# Reading a nanobody interface with a DUF503 protein

The target is a DUF503 domain-containing protein from Zooshikella, and the sequence used here may be one domain of it. The site lies mostly across its β-strands, where hydrophobic side chains sit beside polar and charged ones, and extends to a loop and the chain ends.

Target sequence: MHIRLIIFSLQLPGCRSLKEKRQRMAGFKDKFGRLSNVAVTESDYHNSHDLAEWNAVIISKDKQTIERITSQIESGLTSMDVVITEVKSEWI

The binder is a nanobody (VHH) of 116 residues, with three variable loops called CDR1, CDR2 and CDR3.

Starting sequence: EVQLVESGGGLVQAGGSLRLFCAASGFTVSNYVMAWLRQAPGKRREWVALINPNGGTYYADSVKDRFTISRDNAKNTVSLQMNSLKPEDTAIYFCARLHFGARTLWGQGTQVTVSS

A model of the two together, with the target as the first chain:
């Protein structure tokens, strides 16, 4: 069983309010937080309208499955008009 | 202030059982991945069990079918039931709220000693 911890550092171009940020990010937690082996939590920049940071925990017996889910999260963020400025990860 | 406090450690004979408790304050445990890790003297810290927000549980192979992680949302606690204990389970056990790198929140740990 493998566990991967990931931080996604994000920029929301043109976002000018916390309400707008919430609307633009609304589908992310719903889509990826429903996966049985994935947990996502906003971990910083809660009071910033154009920056965000999300923590993800991904669990699987297969590292390739974790890599695929990581790529799906990145693609999902890009499709939401969110710029990923940094991805840091570690295995535990 | 966020804080984790472990309790329930002690000395137990091989084959015995012990239940650890982790009390959380300043945050809601059901919103995070909560885990138990352990560290034996001279060894690296290793994960033992975890519980995700939706209630899914996962175990290291070395403790599978002997240890059970659970969560009490009303008391805001996480527990580890340890059965069929072996001397190699001797370690300091830590409750953790998992996050990347230095942002993982740790308790102070509770000692479990299993005598043969």

All structures and outcomes here are computed: each verdict comes from a model's assessment of the interface, with no laboratory measurement behind it. Residues are numbered sequentially along each chain, not by an antibody scheme. Every mutation is in the binder, and each mutant is made from and compared with the incumbent, the best design so far.

## The CDR2 loop

The starting design has no reliably modelled position on the target, so no contacts can be assigned to its Leu50. Methionine in place of Leu50 would be expected to impair recognition of the target. True?

Prediction: True, recognition would be impaired. The mutant cannot be placed reliably either, so contacts offer no explanation. Leu50 stays.

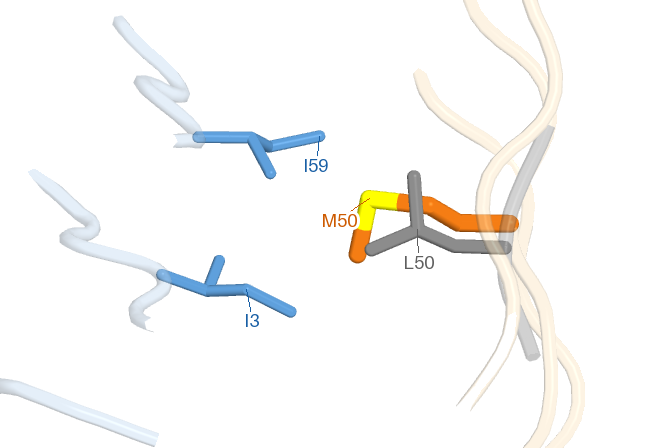
Methionine (orange) in place of Leu50 (gray), with target Ile3 and Ile59 (blue). In every panel, a dashed line is a polar contact in that particular model; the discussion ignores those that don't recur across predictions.

The partners of binder Asn54 are likewise unknown. What is the net effect on predicted binding of leucine in place of Asn54?

Prediction: Essentially no net effect. The docking remains uncertain after this exchange of an amide for a hydrocarbon, and the mutation is not kept.

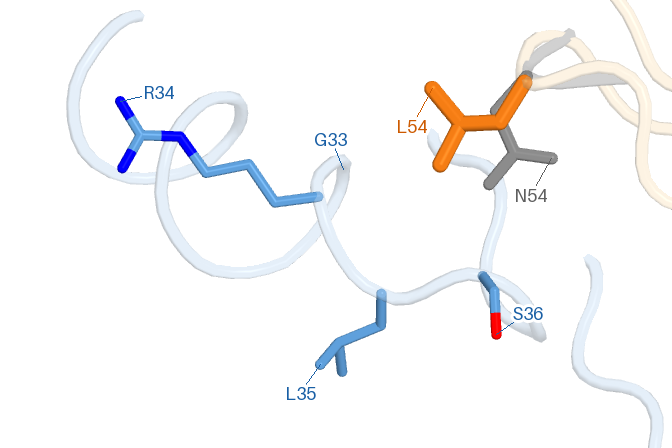
Leucine in place of Asn54, with target Gly33, Arg34, Leu35 and Ser36.

Binder Asn52 is another polar CDR2 residue without assignable contacts. With leucine in place of Asn52, is the mutant predicted to bind more tightly than the incumbent?

Prediction: Yes, far more tightly. The nanobody now takes a well-defined position, with Leu52 against target Asn37 and Ile59. A nonpolar side chain probably covers that isoleucine better than an amide can, helping to seat the loop. This mutant becomes the incumbent.

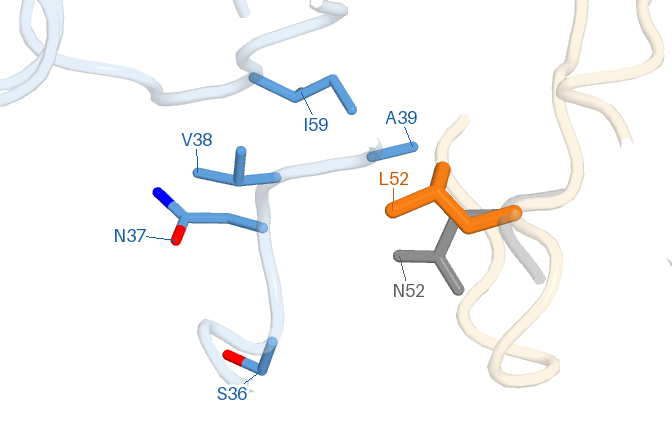
Leucine in place of Asn52, with target Ser36, Asn37, Ala39 and Ile59.

## The CDR loops across the target's strands

Binder Asn54 hydrogen-bonds to the backbone of target Ser36. In CDR3, Arg103 bonds to the backbone of target Ser43 and forms salt bridges with target Asp44 and Glu53. Is histidine in place of Asn54, together with tyrosine in place of Arg103, deleterious to modelled binding?

Prediction: Yes, severely so. The model no longer settles on a binding position. Removing the positive charge opposite two carboxylates is a plausible cause, but the effects of the two mutations cannot be separated.

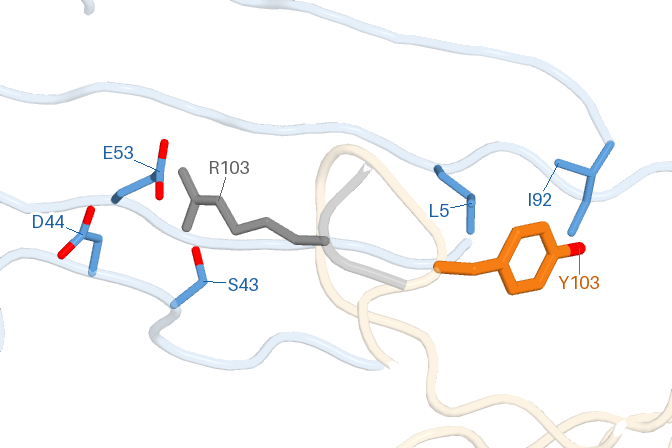
Tyrosine in place of Arg103, overlaid on the incumbent's pose, with target Ser43, Asp44 and Glu53.

In CDR2, Pro53 rests against target Ala39. Does threonine in place of Pro53 reduce the binder's predicted affinity?

Prediction: Yes, it reduces it greatly. Thr53 only grazes target Ala39, and over in CDR3, Phe100 loses both its packing against target Leu5 and its backbone hydrogen bond to target Asn55. Proline's ring restricts the backbone, so it may hold a loop shape on which the wider fit depends.

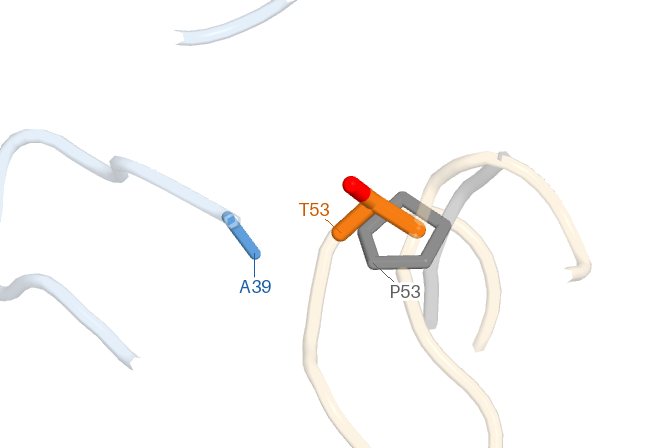
Threonine in place of Pro53, with target Ala39.

The incumbent still has Asn54 bonded to target Ser36, and Arg103 engaging target Ser43, Asp44 and Glu53. Tryptophan in place of Asn54, with leucine in place of Arg103, would be expected to impair recognition. True?

Prediction: True, and by a large margin. Trp54 keeps the backbone hydrogen bond and also leans on target Ser36, whereas Leu103 makes only glancing contact with target Ile7 and Glu53. The missing salt bridges look like the main cost, although a penalty from the tryptophan cannot be excluded.

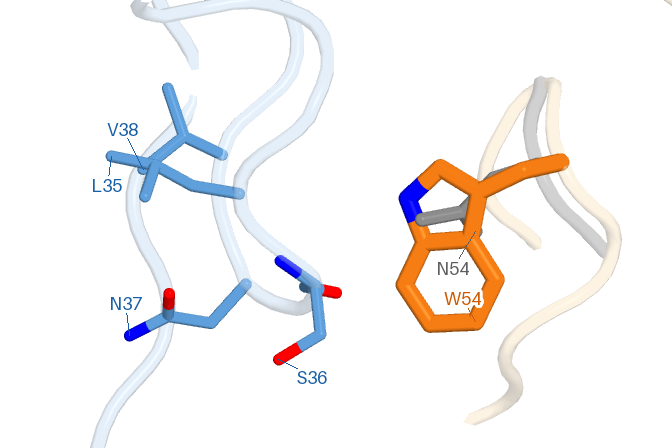
Tryptophan in place of Asn54, with target Leu35, Ser36, Asn37 and Val38.

Tyr58 in CDR2 lies against target Met1 and Ile59. Phe100 in CDR3 contacts target Leu5, Ile7, Lys88, Ser89 and Glu90, and its backbone hydrogen-bonds to target Asn55. What is the net effect on computed binding of phenylalanine in place of Tyr58 plus lysine in place of Phe100?

Prediction: A large net loss. Phe58 touches target Asn37 and Ile59, while Lys100 gives up target Leu5 and the bond to Asn55. Binder Asn54, Leu98 and His99 each lose a contact too. A flexible, charged chain probably replaces the ring poorly among hydrophobic neighbours, but losing the tyrosine hydroxyl may also matter.

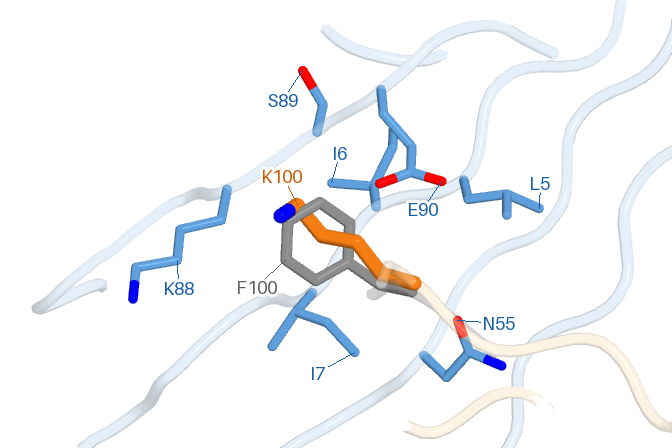
Lysine in place of Phe100, with target Leu5, Ile7, Asn55, Lys88 and Glu90.

Val33 in CDR1 sits against target Val57. With tryptophan in place of Val33, is the mutant expected to bind more tightly than the incumbent?

Prediction: No, much less tightly. No dependable docking emerges. The likely reason is that a bulky indole cannot fit where two small valines meet.

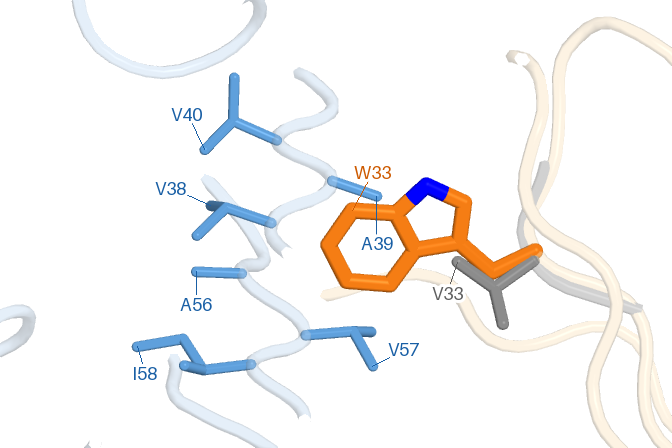
Tryptophan in place of Val33, overlaid on the incumbent's pose, with target Val38, Ala39 and Val57.

With Leu52 present, binder Leu50 nestles against target Ile3 and Ile59. In this setting, is methionine in place of Leu50 deleterious to predicted binding?

Prediction: Yes, deleterious. Met50 reaches the same two isoleucines, so the contacts alone do not explain the loss. Branched leucine may fit more snugly, or cost less to immobilize, than flexible methionine.

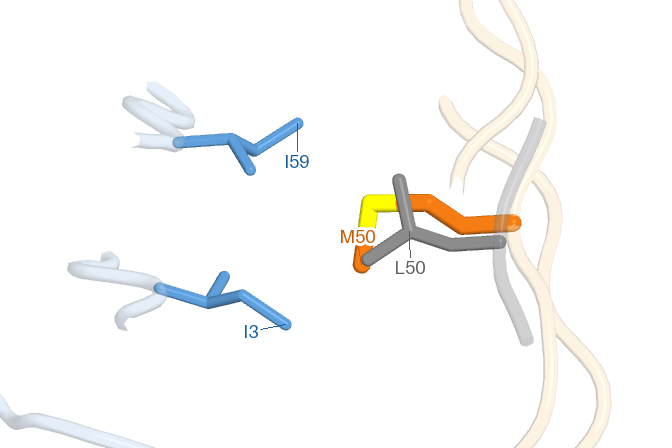
Methionine in place of Leu50, with target Ile3 and Ile59.

Binder Phe100 spans target Leu5, Ile7 and Lys88 through Glu90, with its backbone bonded to target Asn55. Does leucine in place of Phe100 reduce the modelled affinity?

Prediction: Yes, it reduces it sharply. Leu100 retains all five packing partners but lacks the backbone hydrogen bond. Hydrophobicity alone seems insufficient: the broad ring may fill the site in a way that aligns the backbone, since that bond is absent with both leucine and lysine.

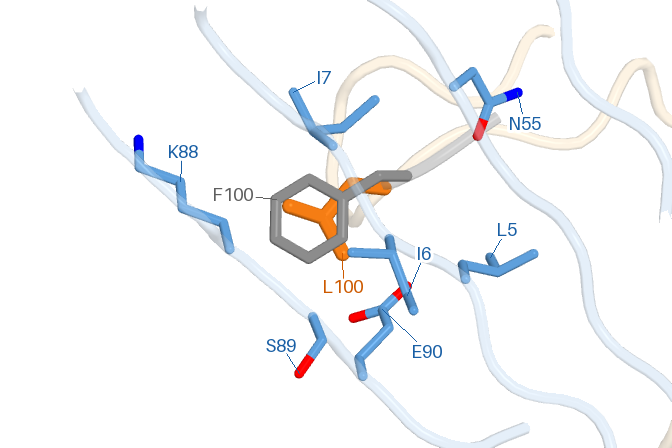
Leucine in place of Phe100, with target Leu5, Ile7, Asn55, Lys88 and Glu90.

Leu98 in CDR3 touches target Leu5 and Ile92. Valine in place of Leu98 would be expected to impair recognition. True?

Prediction: True, recognition would be greatly impaired. Val98 reaches only target Leu5. Binder Phe100 also loses its bond to target Asn55, and Arg103 its salt bridge to target Asp44, suggesting that the shorter side chain lets CDR3 shift.

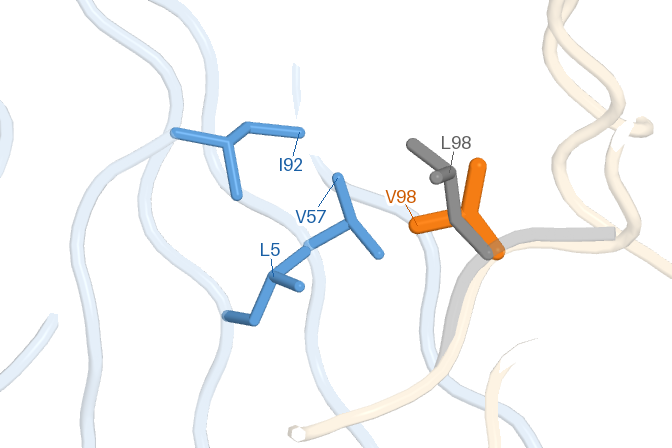
Valine in place of Leu98, with target Leu5, Val57 and Ile92.

Binder Leu52 fits against target Asn37 and Ile59. What is the net effect on predicted binding of isoleucine in place of Leu52?

Prediction: A net loss. Ile52 merely brushes target Ser36 and Ile59. The two side chains are isomers, so shape is the likely cause: isoleucine branches next to the backbone, while leucine carries its bulk farther out.

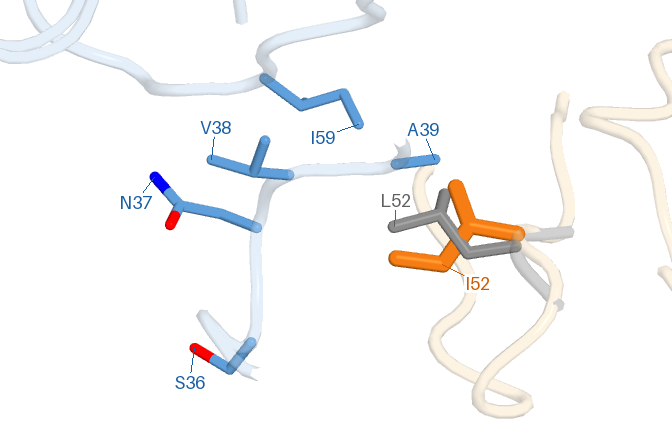
Isoleucine in place of Leu52, with target Ser36, Asn37 and Ile59.

Tyr59 in CDR2 only just reaches target Met1, and binder Leu98 lies against target Leu5 and Ile92. Is histidine in place of Tyr59, combined with phenylalanine in place of Leu98, deleterious to computed binding?

Prediction: Yes, strongly deleterious. The nanobody's placement becomes uncertain. A rigid ring at position 98 may crowd the target, though the histidine could share the blame. The incumbent still carries Leu52 as its only mutation.

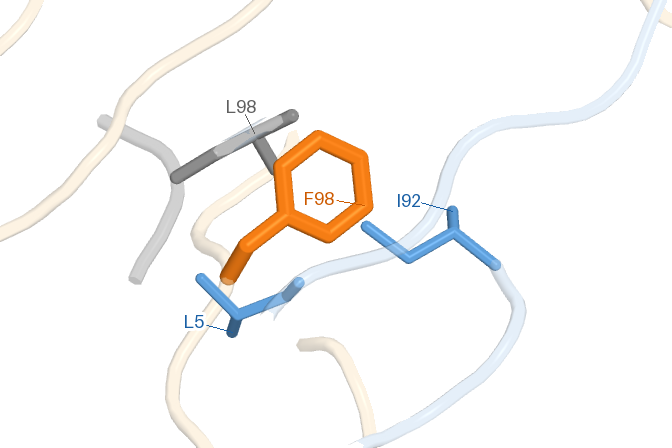
Phenylalanine in place of Leu98, with target Leu5 and Ile92.

## Polar patches and their hydrophobic neighbours

His99 in CDR3 contacts target Ile7, Ser43 and Asn55, and hydrogen-bonds to that serine. Does threonine in place of His99 reduce the predicted affinity?

Prediction: No, it raises it. Thr99 packs against target Asn55 alone, so the contacts do not account for the gain. Perhaps the imidazole ring is awkward to accommodate here, despite its hydrogen bond. This mutant becomes the incumbent, carrying Leu52 and Thr99.

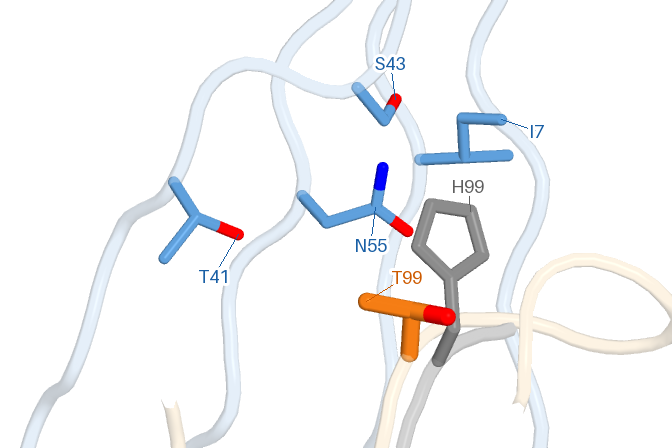
Threonine in place of His99, with target Ile7, Thr41, Ser43 and Asn55.

Binder Val33 meets target Val57, and binder Leu50 meets target Ile3 and Ile59. Tryptophan in place of Val33, with isoleucine in place of Leu50, would be expected to impair recognition. True?

Prediction: True, recognition would suffer badly. The mutant cannot be placed with confidence. Trp33 does the same on its own in the previous incumbent, so its bulk is probably enough to explain this, and the effect of Ile50 remains unknown.

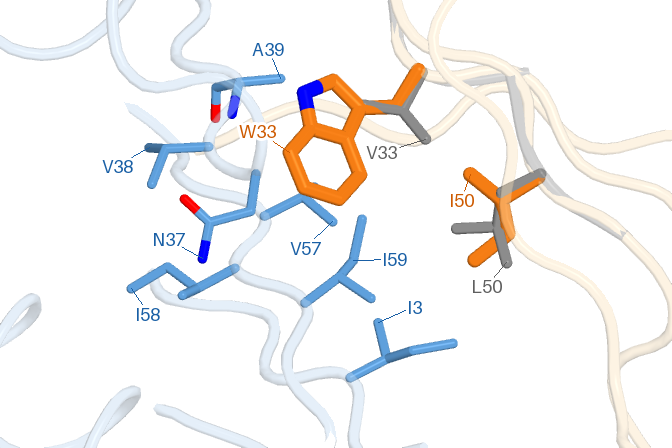
Tryptophan in place of Val33 and isoleucine in place of Leu50, overlaid on the incumbent's pose, with target Ile3, Val57 and Ile59.

Gly56 in CDR2 has no consistent contact with the target, and binder Thr99 touches target Asn55. What is the net effect on modelled binding of asparagine in place of Gly56 plus methionine in place of Thr99?

Prediction: A net gain. Asn56 hydrogen-bonds to the backbone of target Ser36, Met99 stretches across target Thr41, Ser43 and Asn55, and binder Leu98 regains packing against target Leu5. The added polar anchor, the longer and more adaptable side chain, or both may be responsible. Both mutations join Leu52 in the new incumbent.

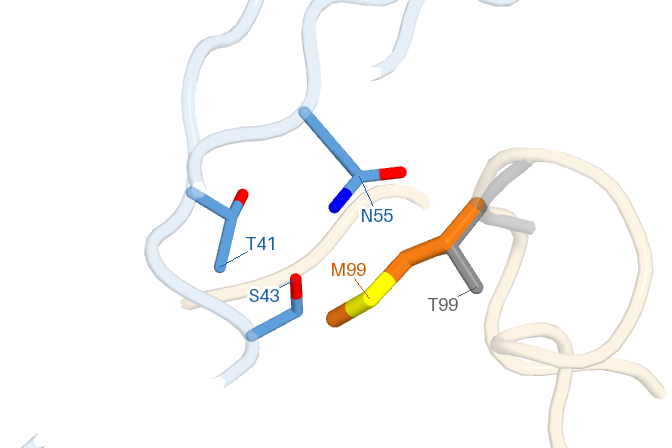
Methionine in place of Thr99, with target Thr41, Ser43 and Asn55.

Binder Arg103 forms salt bridges with target Asp44 and Glu53. With lysine in place of Arg103, is the mutant predicted to bind more tightly than the incumbent?

Prediction: No, about as tightly. Lys103 preserves both salt bridges and also lies against target Ile7. Since the double mutants with tyrosine or leucine here fare so poorly, positive charge seems to matter more than the group that supplies it. Arg103 stays.

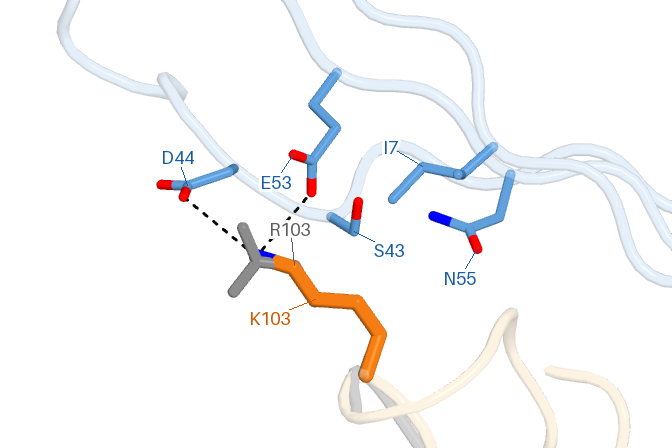
Lysine in place of Arg103, with target Ile7, Asp44 and Glu53.

Binder Leu52 still rests on target Asn37 and Ile59. Is valine in place of Leu52 deleterious to predicted binding?

Prediction: Yes, deleterious. Like isoleucine, valine makes only faint contact with target Ser36 and Ile59. Both branch at the β-carbon, which supports the idea that this spot needs nonpolar bulk farther from the backbone.

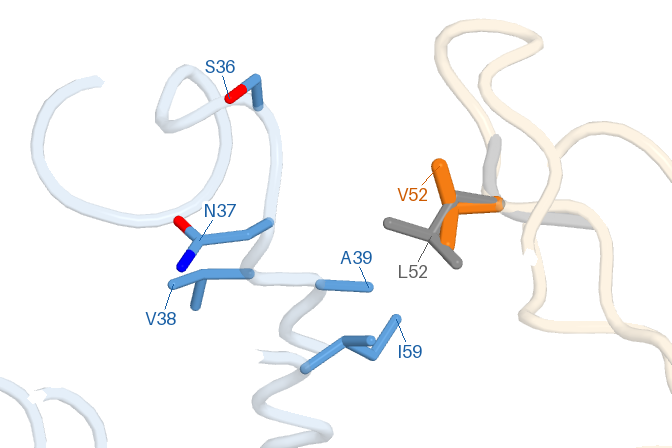
Valine in place of Leu52, with target Ser36, Asn37 and Ile59.

Binder Asn54 hydrogen-bonds to the backbone of target Ser36. Does glutamine in place of Asn54 reduce the computed affinity?

Prediction: No, it leaves it about as it is. The longer amide bonds to the backbone of target Leu35 and Val38 instead, apparently an even trade along the same stretch of chain. Asn54 stays.

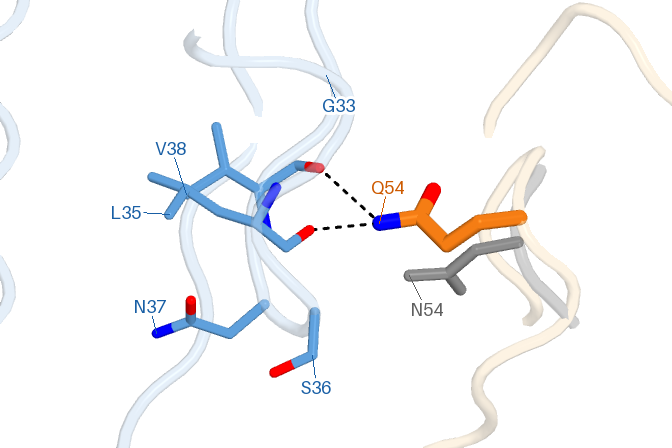
Glutamine in place of Asn54, with target Leu35, Ser36 and Val38.

## The whole interface

The best design overall has leucine in place of Asn52, asparagine in place of Gly56 and methionine in place of His99. It is predicted to bind far better than the starting design, and its interface is modelled with confidence.

Final sequence: EVQLVESGGGLVQAGGSLRLFCAASGFTVSNYVMAWLRQAPGKRREWVALILPNGNTYYADSVKDRFTISRDNAKNTVSLQMNSLKPEDTAIYFCARLMFGARTLWGQGTQVTVSS

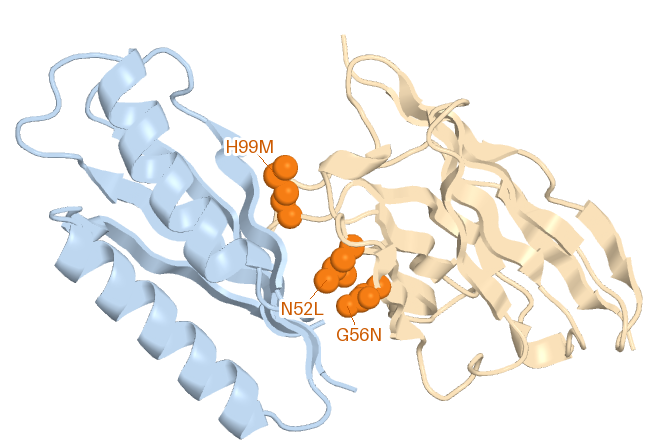
The final complex, with the target in pale blue, the binder in pale orange and the side chains that differ from the start as orange spheres.

The predictions favor closely fitted hydrophobic side chains over this target's strands. In CDR2, that means Leu52 against target Asn37 and Ile59, the clearest single gain, along with Leu50 against target Ile3 and Ile59 and a rigid Pro53 over target Ala39. In CDR1, a small Val33 suits target Val57. In CDR3, Leu98 spans target Leu5 and Ile92, while aromatic Phe100 covers target Leu5, Ile7 and Lys88 through Glu90 and bonds through its backbone to target Asn55. Binder Tyr32, Trp47, Tyr58 and Gly101 also make contacts, but their individual importance is untested.

At the polar patches, the predictions favor arginine or lysine at binder position 103, opposite target Asp44 and Glu53. Either asparagine or glutamine serves at position 54 to bond with the target backbone around Ser36. Position 99 does better with threonine than histidine, and the design improves again when methionine there is paired with Asn56.

The predictions argue against great bulk at binder position 33, methionine at 50, β-branched residues at 52 or 98, threonine at 53 and loss of the ring at 100. With less certainty, because the evidence comes from double mutants, they also discourage a ring at 98 and an uncharged residue at 103. At the hydrophobic positions, even conservative substitutions weaken predicted binding, so a side chain's shape needs as much attention as its chemical class.